# Nanobody mutations at the surface of a four-helix bundle

The target was a four-helix bundle protein from Bacteroidota. The site lay mainly along its C-terminal helix, where leucines sit among lysines, and extended to the N-terminal region and to a loop with its flanking helices. The binder was a 125-residue nanobody.

Target sequence: MRDYKKLEVWNMAVDLSVEVYQATSVFPKSELYGITSQIQRAVISIPSNISEGVGRETEKQFSQYLHFAYGFACELETQLIIANRLEHLSDDSFNSITEKLIHLQKKIFNLNKLLNKQS

Starting nanobody: QVQLQESGGGLVQAGGSLRLSCAASGRTSRLSVYGWFRKAPGKEREFVAAIIGIRDSTYYADSVKGRFAFSRDNAKNTVYLQMNSLKPEDTAVYYCVADEAGFDPDDPEQEDAYWGQGTQVTVSS

Modelled complex:
């Protein structure tokens, strides 16, 4: 039985998700069902797709779910940029979160690159 | 903090076999990927093989597929590279590499990875 909780990219994504929920908790109530909801959905989709990929039968399926996770990480980056330009997200929080997000993107991409080293 | 120690290199005739070992020590519980790279004289370090621990999936460079087999012994925190049907062009220093998340097989530097010291493999004609 595969334990996705031992996979470090999953742990990084879960930790980032908690940090993003904390950062968006101070957004204006006018955004509750707007950008706050969208950011929170995107960030939790990252570890969700990683864990689902671990549970799939084939390496191709695992790779596909890593692609999905990478896509949500890019969507999140876009939404964080928008939130920062709207001044909902401070420069300090934005820089801290995006540094971790870019690192996570790199690791997901590299892991997926290894999976595609098939003959 | 992780330390990797390779062993099993040496001199072998073409067509022969060697088995490389890489023992990991320190904080190894978070390592997700192990690999082997090699550096031949006058060439850049190149990818040889990787194993992704969560799935026990192995991946190989085209030049070694069918000849090399990568395996892992979790109880000993050790990975092995069985090298069969060796050719003179396999002559290189072989490096064990490990990473907590994943490494880029096309990047000879692997800034975030842990590296061993290397072991010499020499294949004579």
């Amino acid at each position: 039985m595969r334990d996705y909780k031992k996979l470090e990219v999953w742990n990084m994504a879960v930790d980032l998700s908690v940090e993003v929920y904390q950062a968006t908790s101070v957004f204006p109530k006018s955004e509750l069902y707007g950008i706050t909801s969208q950011i929170q959905r995107a960030v939790i989709s990252i570890p969700s797709n990683i864990s689902e990929g671990v549970g799939r039968e084939t390496e191709k399926q695992f790779s596909q779910y890593l692609h999905f996770a990478y896509g949500f990480a890019c969507e999140l980056e876009t939404q964080l940029i928008i939130a920062n330009r709207l001044e909902h997200l401070s420069d300090d929080s934005f820089n801290s979160i995006t540094e971790k997000l870019i690192h996570l993107q790199k690791k997901i991409f590299n892991l997926n690159k290894l999976l595609n080293k098939q003959s | 903090q992780v330390q990797l120690q390779e062993s099993g290199g040496g001199l072998v005739q073409a067509g022969g076999s060697l088995r490389l070992s890489c023992a990991a020590s320190g904080r190894t519980s978070r390592l997700s990927v192990y690999g082997w790279f090699r550096k031949a004289p006058g060439k850049e370090r190149e990818f040889v093989a990787a194993i992704i621990g969560i799935r026990d999936s192995t991946y190989y460079a085209d030049s070694v597929k069918g000849r090399f087999a990568f395996s892992r012994d979790n109880a000993k925190n050790t990975v092995y590279l069985q090298m069969n049907s060796l050719k003179p062009e396999d002559t290189a220093v072989y490096y064990c590499v490990a990473d907590e998340a994943g490494f880029d097989p096309d990047d000879p530097e692997q800034e975030d990875a842990y590296w061993g010291q290397g072991t010499q493999v020499t294949v004579s004609s």

All structures and binding effects described here were computed, not measured. Residues are numbered sequentially along each chain, not by an antibody numbering scheme. Each candidate carried one nanobody mutation and was compared with the parent sequence, meaning the best design up to that point.

## CDR2 and CDR3 along the C-terminal helix

The first candidate, I52K in CDR2, was strongly disfavored by the calculation. Ile52 had rested against the target's Leu111 and Leu115, whereas the lysine variant could not be placed on the target with confidence. A likely reason is that burying a charge against leucines strips away its water and offers no partner in return.

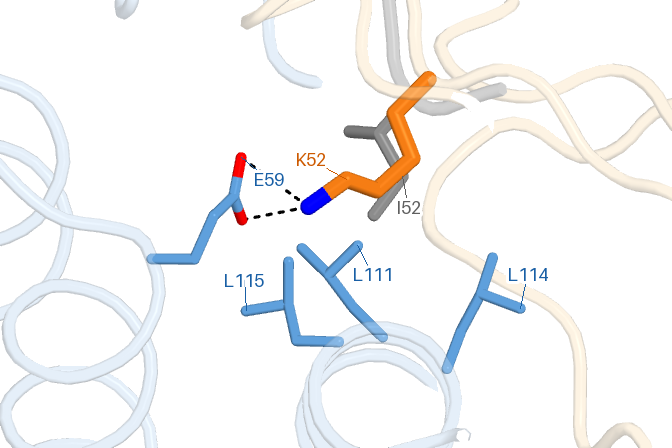
I52K is shown with target Glu59, Leu111, Leu114 and Leu115, with the old side chain in gray, the new one in orange and the target's residues in blue. Each close-up shows one of several predicted models, with close polar atoms joined by dashes; some don't hold up in repeat predictions, and the text doesn't count them.

With D99S in CDR3, predicted binding was weaker. Asp99 had formed a salt bridge, a pairing of opposite charges, with the target's Lys107, but serine kept no consistent contact. The binder's Gly102 also lost its backbone hydrogen bond to Lys107, and its Asp112 lost a salt bridge to target Lys106. Small gains elsewhere apparently did not make up for this loosening of CDR3.

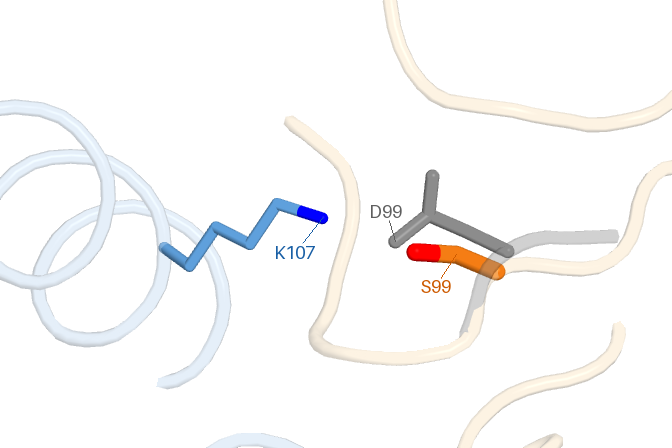
D99S is shown beside target Lys107.

Predicted affinity rose with G102S, also in CDR3. Serine retained glycine's backbone hydrogen bond to the target's Lys107, added hydrogen bonds to the backbone of Lys107 and Leu111, and nestled against Asn110 and Leu111. A small hydroxyl-bearing side chain seems to suit this close approach to the helix, filling space while adding polar bonds. The binder's Ala101 and Asp104 gained contacts too, although its Val33 and Asp112 lost some. This candidate became the parent sequence.

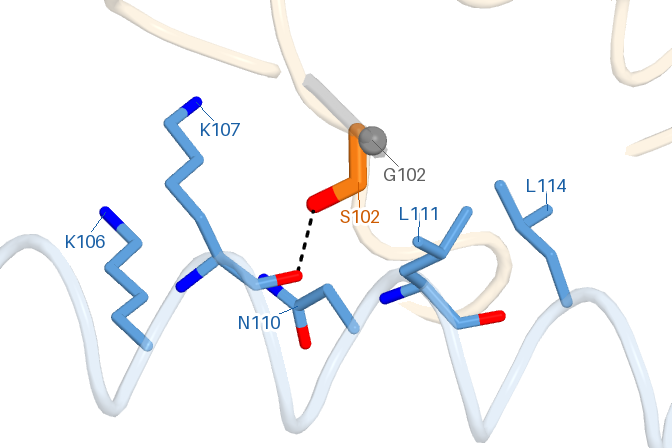
G102S is shown among target Lys106, Lys107, Asn110, Leu111 and Leu114.

## The Glu59 region and the helix face

The calculation disfavored S57F in CDR2. Ser57 had only grazed the target's Glu59, and phenylalanine lay against both Glu59 and Phe62. However, the binder's Arg55 lost its contacts with those same residues, including its salt bridge to Glu59. The ring probably displaced a more valuable interaction than it supplied, which is why a mutation's neighbors always deserve a look.

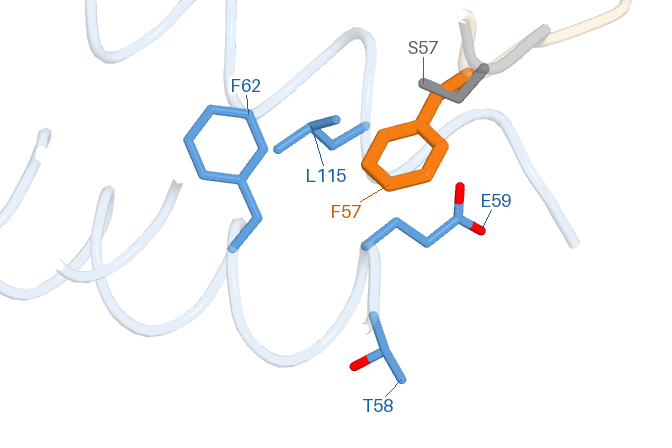
S57F is shown near target Thr58, Glu59, Phe62 and Leu115.

D99Q left predicted binding essentially unchanged. The salt bridge to the target's Lys107 gave way to a faint contact from glutamine, and the binder's Glu100 no longer sat close to the like-charged target Glu8. A negative charge at position 99 was therefore not essential in the model. Glutamine may have done better than serine by still reaching the lysine, or by relieving that repulsion, though the two were tested in different parent sequences.

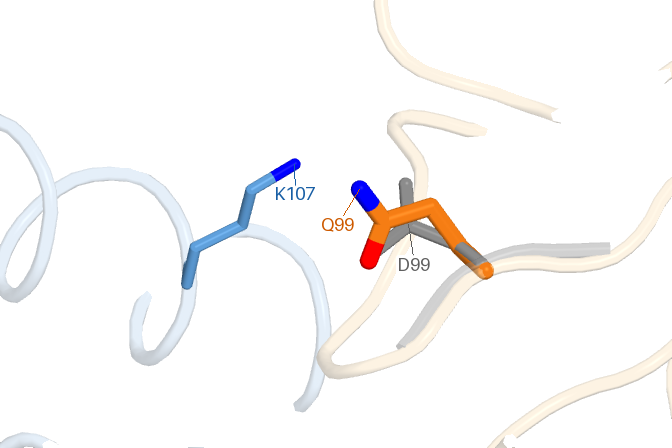
D99Q is shown with target Lys107.

Predicted affinity held about level with I52V. Valine, one carbon smaller than isoleucine, kept the contact with the target's Leu111 and gave up the one with Leu115. A branched, nonpolar side chain that reached Leu111 appeared to be enough.

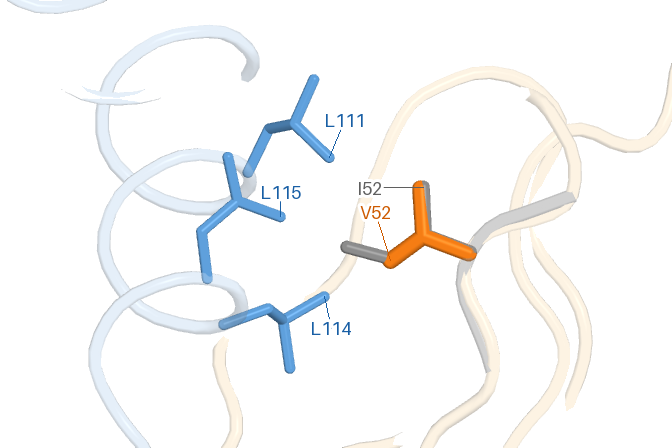
I52V is shown next to target Leu111, Leu114 and Leu115.

P105N in CDR3 made predicted binding much weaker. Proline had lain against the target's Lys113, Leu114 and Lys117, while asparagine touched only Leu114. The binder's Asp106 lost its salt bridge to Lys117, Asp104 lost its packing against Lys113, and Ser102 lost its hydrogen bond to the Leu111 backbone. Because proline restricts the backbone, it plausibly held these neighbors in position as well as providing a nonpolar surface.

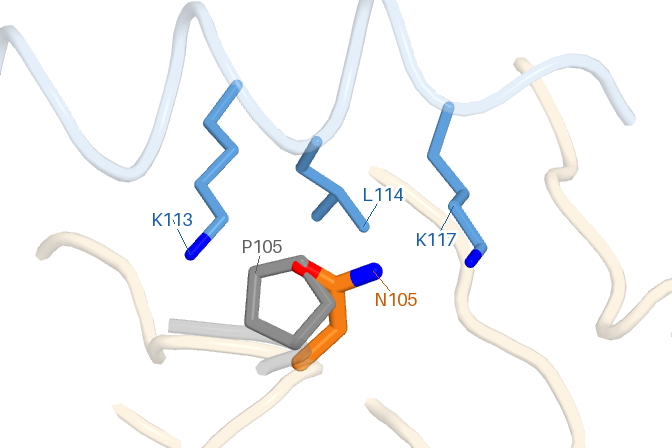
P105N is shown alongside target Lys113, Leu114 and Lys117.

For S57D, predicted affinity fell. In place of serine's light touch, aspartate pressed a negative charge against the target's negative Glu59. The binder's Tyr59 gained packing with that glutamate, but Arg55 again lost its salt bridge to it. Repulsion may have contributed, yet the loss shared with S57F suggests that position 57 needed to leave the arginine's pairing undisturbed.

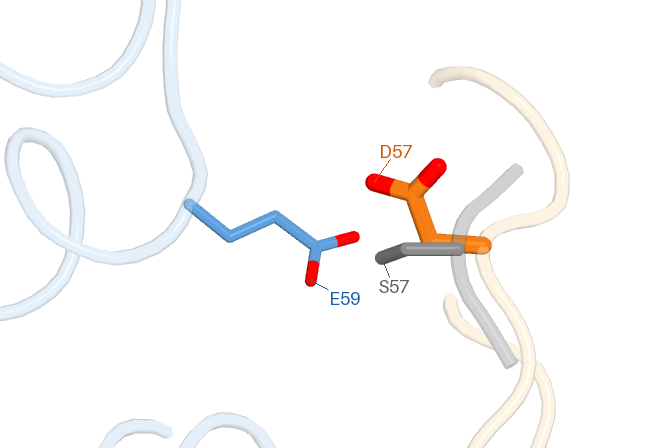
S57D is shown beside target Glu59.

## The rim and the center of the site

E100H in CDR3 was neither favored nor disfavored by the calculation. Glu100 had touched the target's Glu8 despite their matching charges. Histidine kept the contact without the repulsion, and the framework's Lys65 gained a contact with target Ser119. The like-charge pairing may have cost little to begin with, as can happen where water screens the charges.

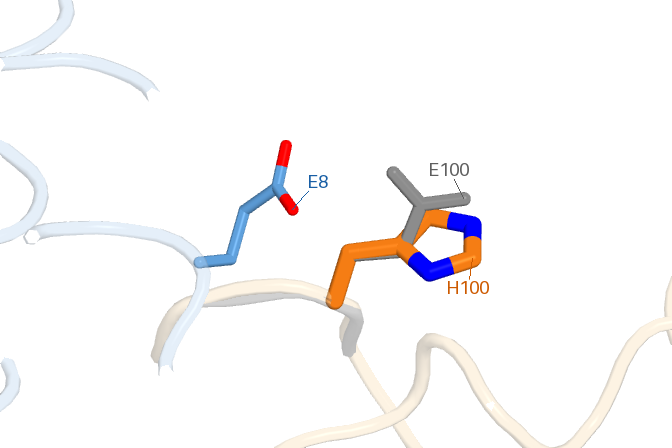
E100H is shown with target Glu8.

Predicted binding stayed about the same with Y59F in CDR2. Removing tyrosine's hydroxyl removed its hydrogen bond to the target's Glu59, but the ring touched that residue and remained against Leu114, Leu115 and Lys117. The binder's Lys65 gained a hydrogen bond to the backbone of target Gln118. The hydroxyl thus seemed dispensable.

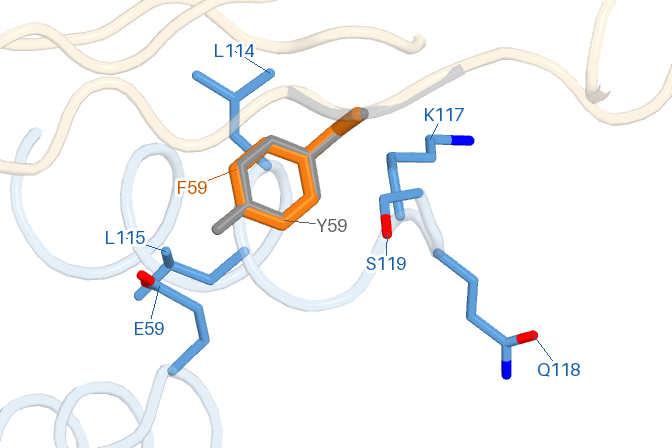
Y59F is shown among target Glu59, Leu114, Leu115, Lys117, Gln118 and Ser119.

With S102W, predicted affinity fell sharply. Serine had fitted closely against the target's Lys107, Asn110 and Leu111, and the tryptophan variant yielded no reliable bound arrangement. Since glycine and serine had both been accommodated, the simplest inference is that the large indole ring had no room between CDR3 and the helix.

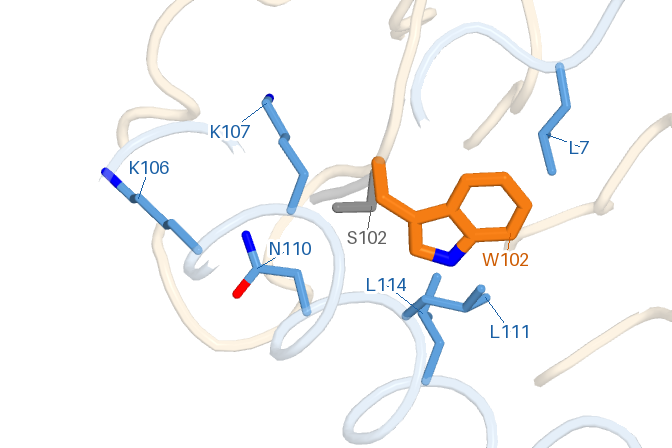
S102W is shown with target Leu7, Lys106, Lys107, Asn110, Leu111 and Leu114.

I52Y gave weaker predicted binding. Tyrosine kept isoleucine's contact with the target's Leu111, lost Leu115, and reached Leu7 and Phe62. The binder's Ala50 gained a contact with target Leu114, but its Phe103 lost one, and its Ser32 and Ser102 lost hydrogen bonds to the backbone of target Glu8 and Leu111, respectively. The bulky ring may have pushed the surrounding loops out of place.

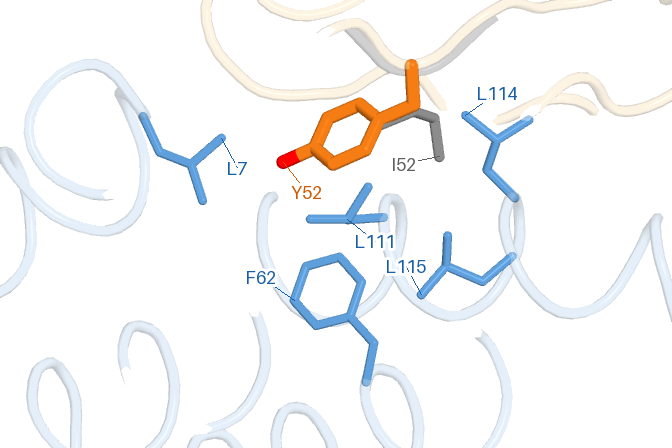
I52Y is shown near target Leu7, Phe62, Leu111, Leu114 and Leu115.

The calculation disfavored I52G as well. Glycine made no lasting contact where isoleucine had met the target's Leu111 and Leu115. The binder's Ser32 lost its hydrogen bond to target Glu8, and Arg55 lost both a hydrogen bond to the target's Val54 backbone and its packing against Glu59. Taken together, the variants at position 52 pointed to a nonpolar space best filled by a medium-sized aliphatic side chain.

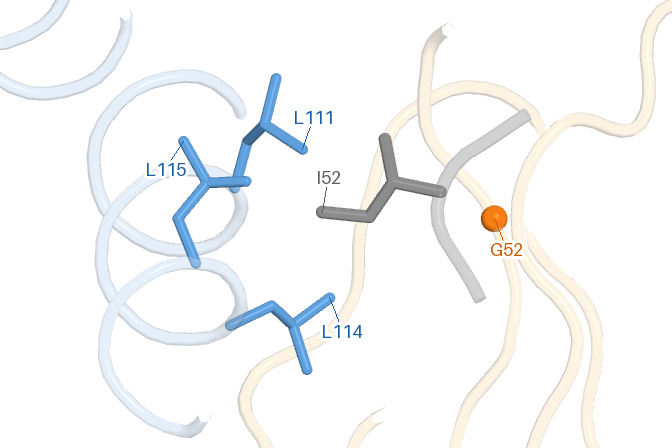
I52G is shown facing target Leu111, Leu114 and Leu115.

## CDR3 around Lys107

Predicted binding was far weaker with D112F. Asp112 had formed a salt bridge with the target's Lys107, and the phenylalanine variant could not be modelled confidently in complex, so its contacts were unknown. Losing the charge, adding bulk or disturbing the shape of CDR3 could each have been responsible.

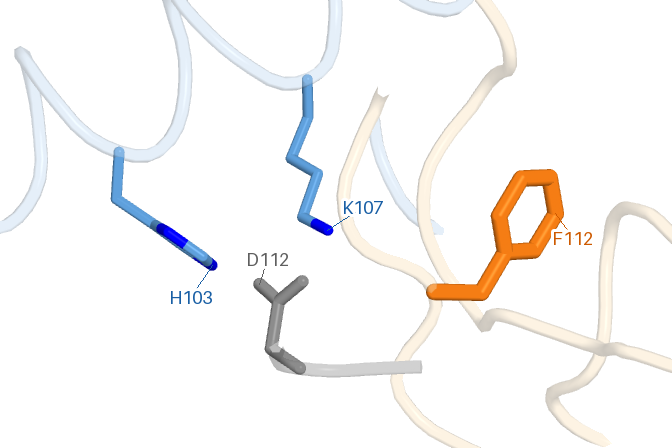
D112F, laid onto the earlier design's pose, is shown with target His103 and Lys107.

D99E produced no clear shift in predicted affinity. The longer glutamate preserved the salt bridge to the target's Lys107. The binder's Asp112 and Lys65 gained hydrogen bonds to target His103 and Gln118, respectively, while Ser102 lost its bond to the Leu111 backbone. Aspartate, glutamate and glutamine all kept some contact with Lys107, which may be what separated them from serine.

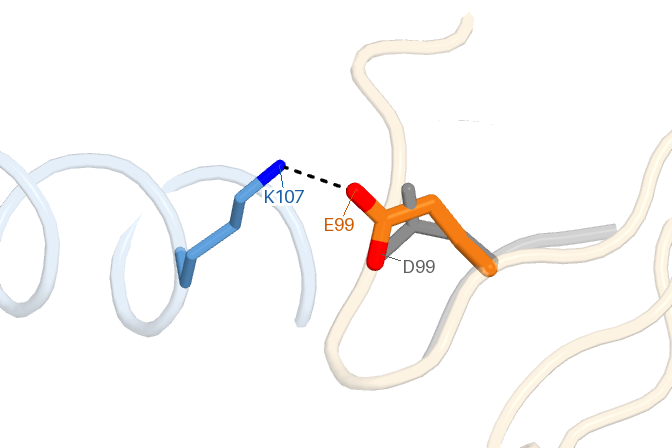
D99E is shown next to target Lys107.

## CDR2 and CDR1 around Leu114

Y59T was favored by the calculation. Tyrosine had hydrogen-bonded to the target's Glu59 and covered Leu114, Leu115 and Lys117. Threonine kept the Lys117 contact and formed a hydrogen bond to the backbone of Leu114, while the binder's Asp104 lost its packing against target Lys113. Given that phenylalanine had made no difference, the benefit plausibly came from a short side chain setting its hydroxyl against the target's main chain. This candidate, which also carried G102S, became the parent sequence.

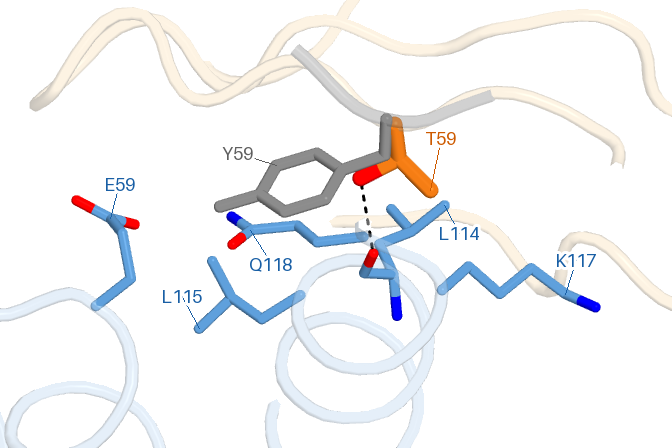
Y59T is shown among target Glu59, Leu114, Leu115, Lys117 and Gln118.

Predicted affinity fell steeply with V33L in CDR1. Valine had only brushed the target's Leu111 and Leu114. Leucine made firmer contact with Leu114, as did the framework's Phe47, but the binder's Ser32 and Ser102 lost their hydrogen bonds to the backbone of target Glu8 and Leu111. The larger side chain may have wedged the surfaces apart, though the contacts alone do not explain so large a drop.

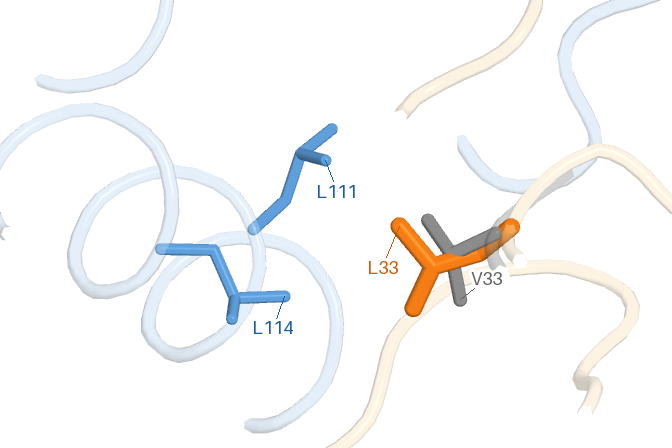
V33L is shown beside target Leu111 and Leu114.

## The whole interface

The best design overall was Y59T/G102S. Its predicted binding was much stronger than that of the starting nanobody, and its interface was modelled with moderate confidence.

Final nanobody: QVQLQESGGGLVQAGGSLRLSCAASGRTSRLSVYGWFRKAPGKEREFVAAIIGIRDSTTYADSVKGRFAFSRDNAKNTVYLQMNSLKPEDTAVYYCVADEASFDPDDPEQEDAYWGQGTQVTVSS

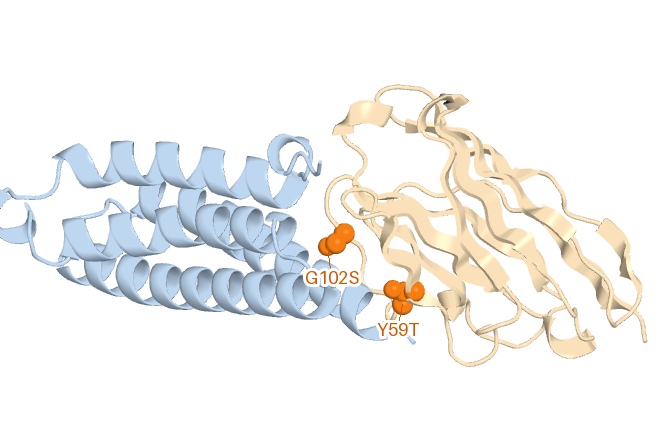
The final complex is shown with the target in pale blue, the binder in pale orange, and the side chains changed by Y59T/G102S as orange spheres.

Against this target, the predictions favored a snug nonpolar center with small hydrogen-bonding residues beside it. The target's Leu111, Leu114 and Leu115 were best met by isoleucine or valine at binder position 52, with valine kept at 33 and proline at 105. Serine at 102 and threonine at 59 suited the backbone of the C-terminal helix.

Around that center, the predictions favored keeping the binder's Asp112 opposite target Lys107, with aspartate, glutamate or glutamine at 99. The binder's Asp104 and Asp106 paired with target Lys113 and Lys117, and its Arg55 with target Glu59, although these three binder positions were never mutated. Serine at 57 left room for the arginine, and position 100 accepted either glutamate or histidine.

The predictions argued against extra bulk at binder positions 33, 52, 57, 102 and 112, lysine or glycine at 52, an acid at 57, serine at 99, and asparagine in place of Pro105. New contacts offered little when they came at the expense of neighboring hydrogen bonds and salt bridges.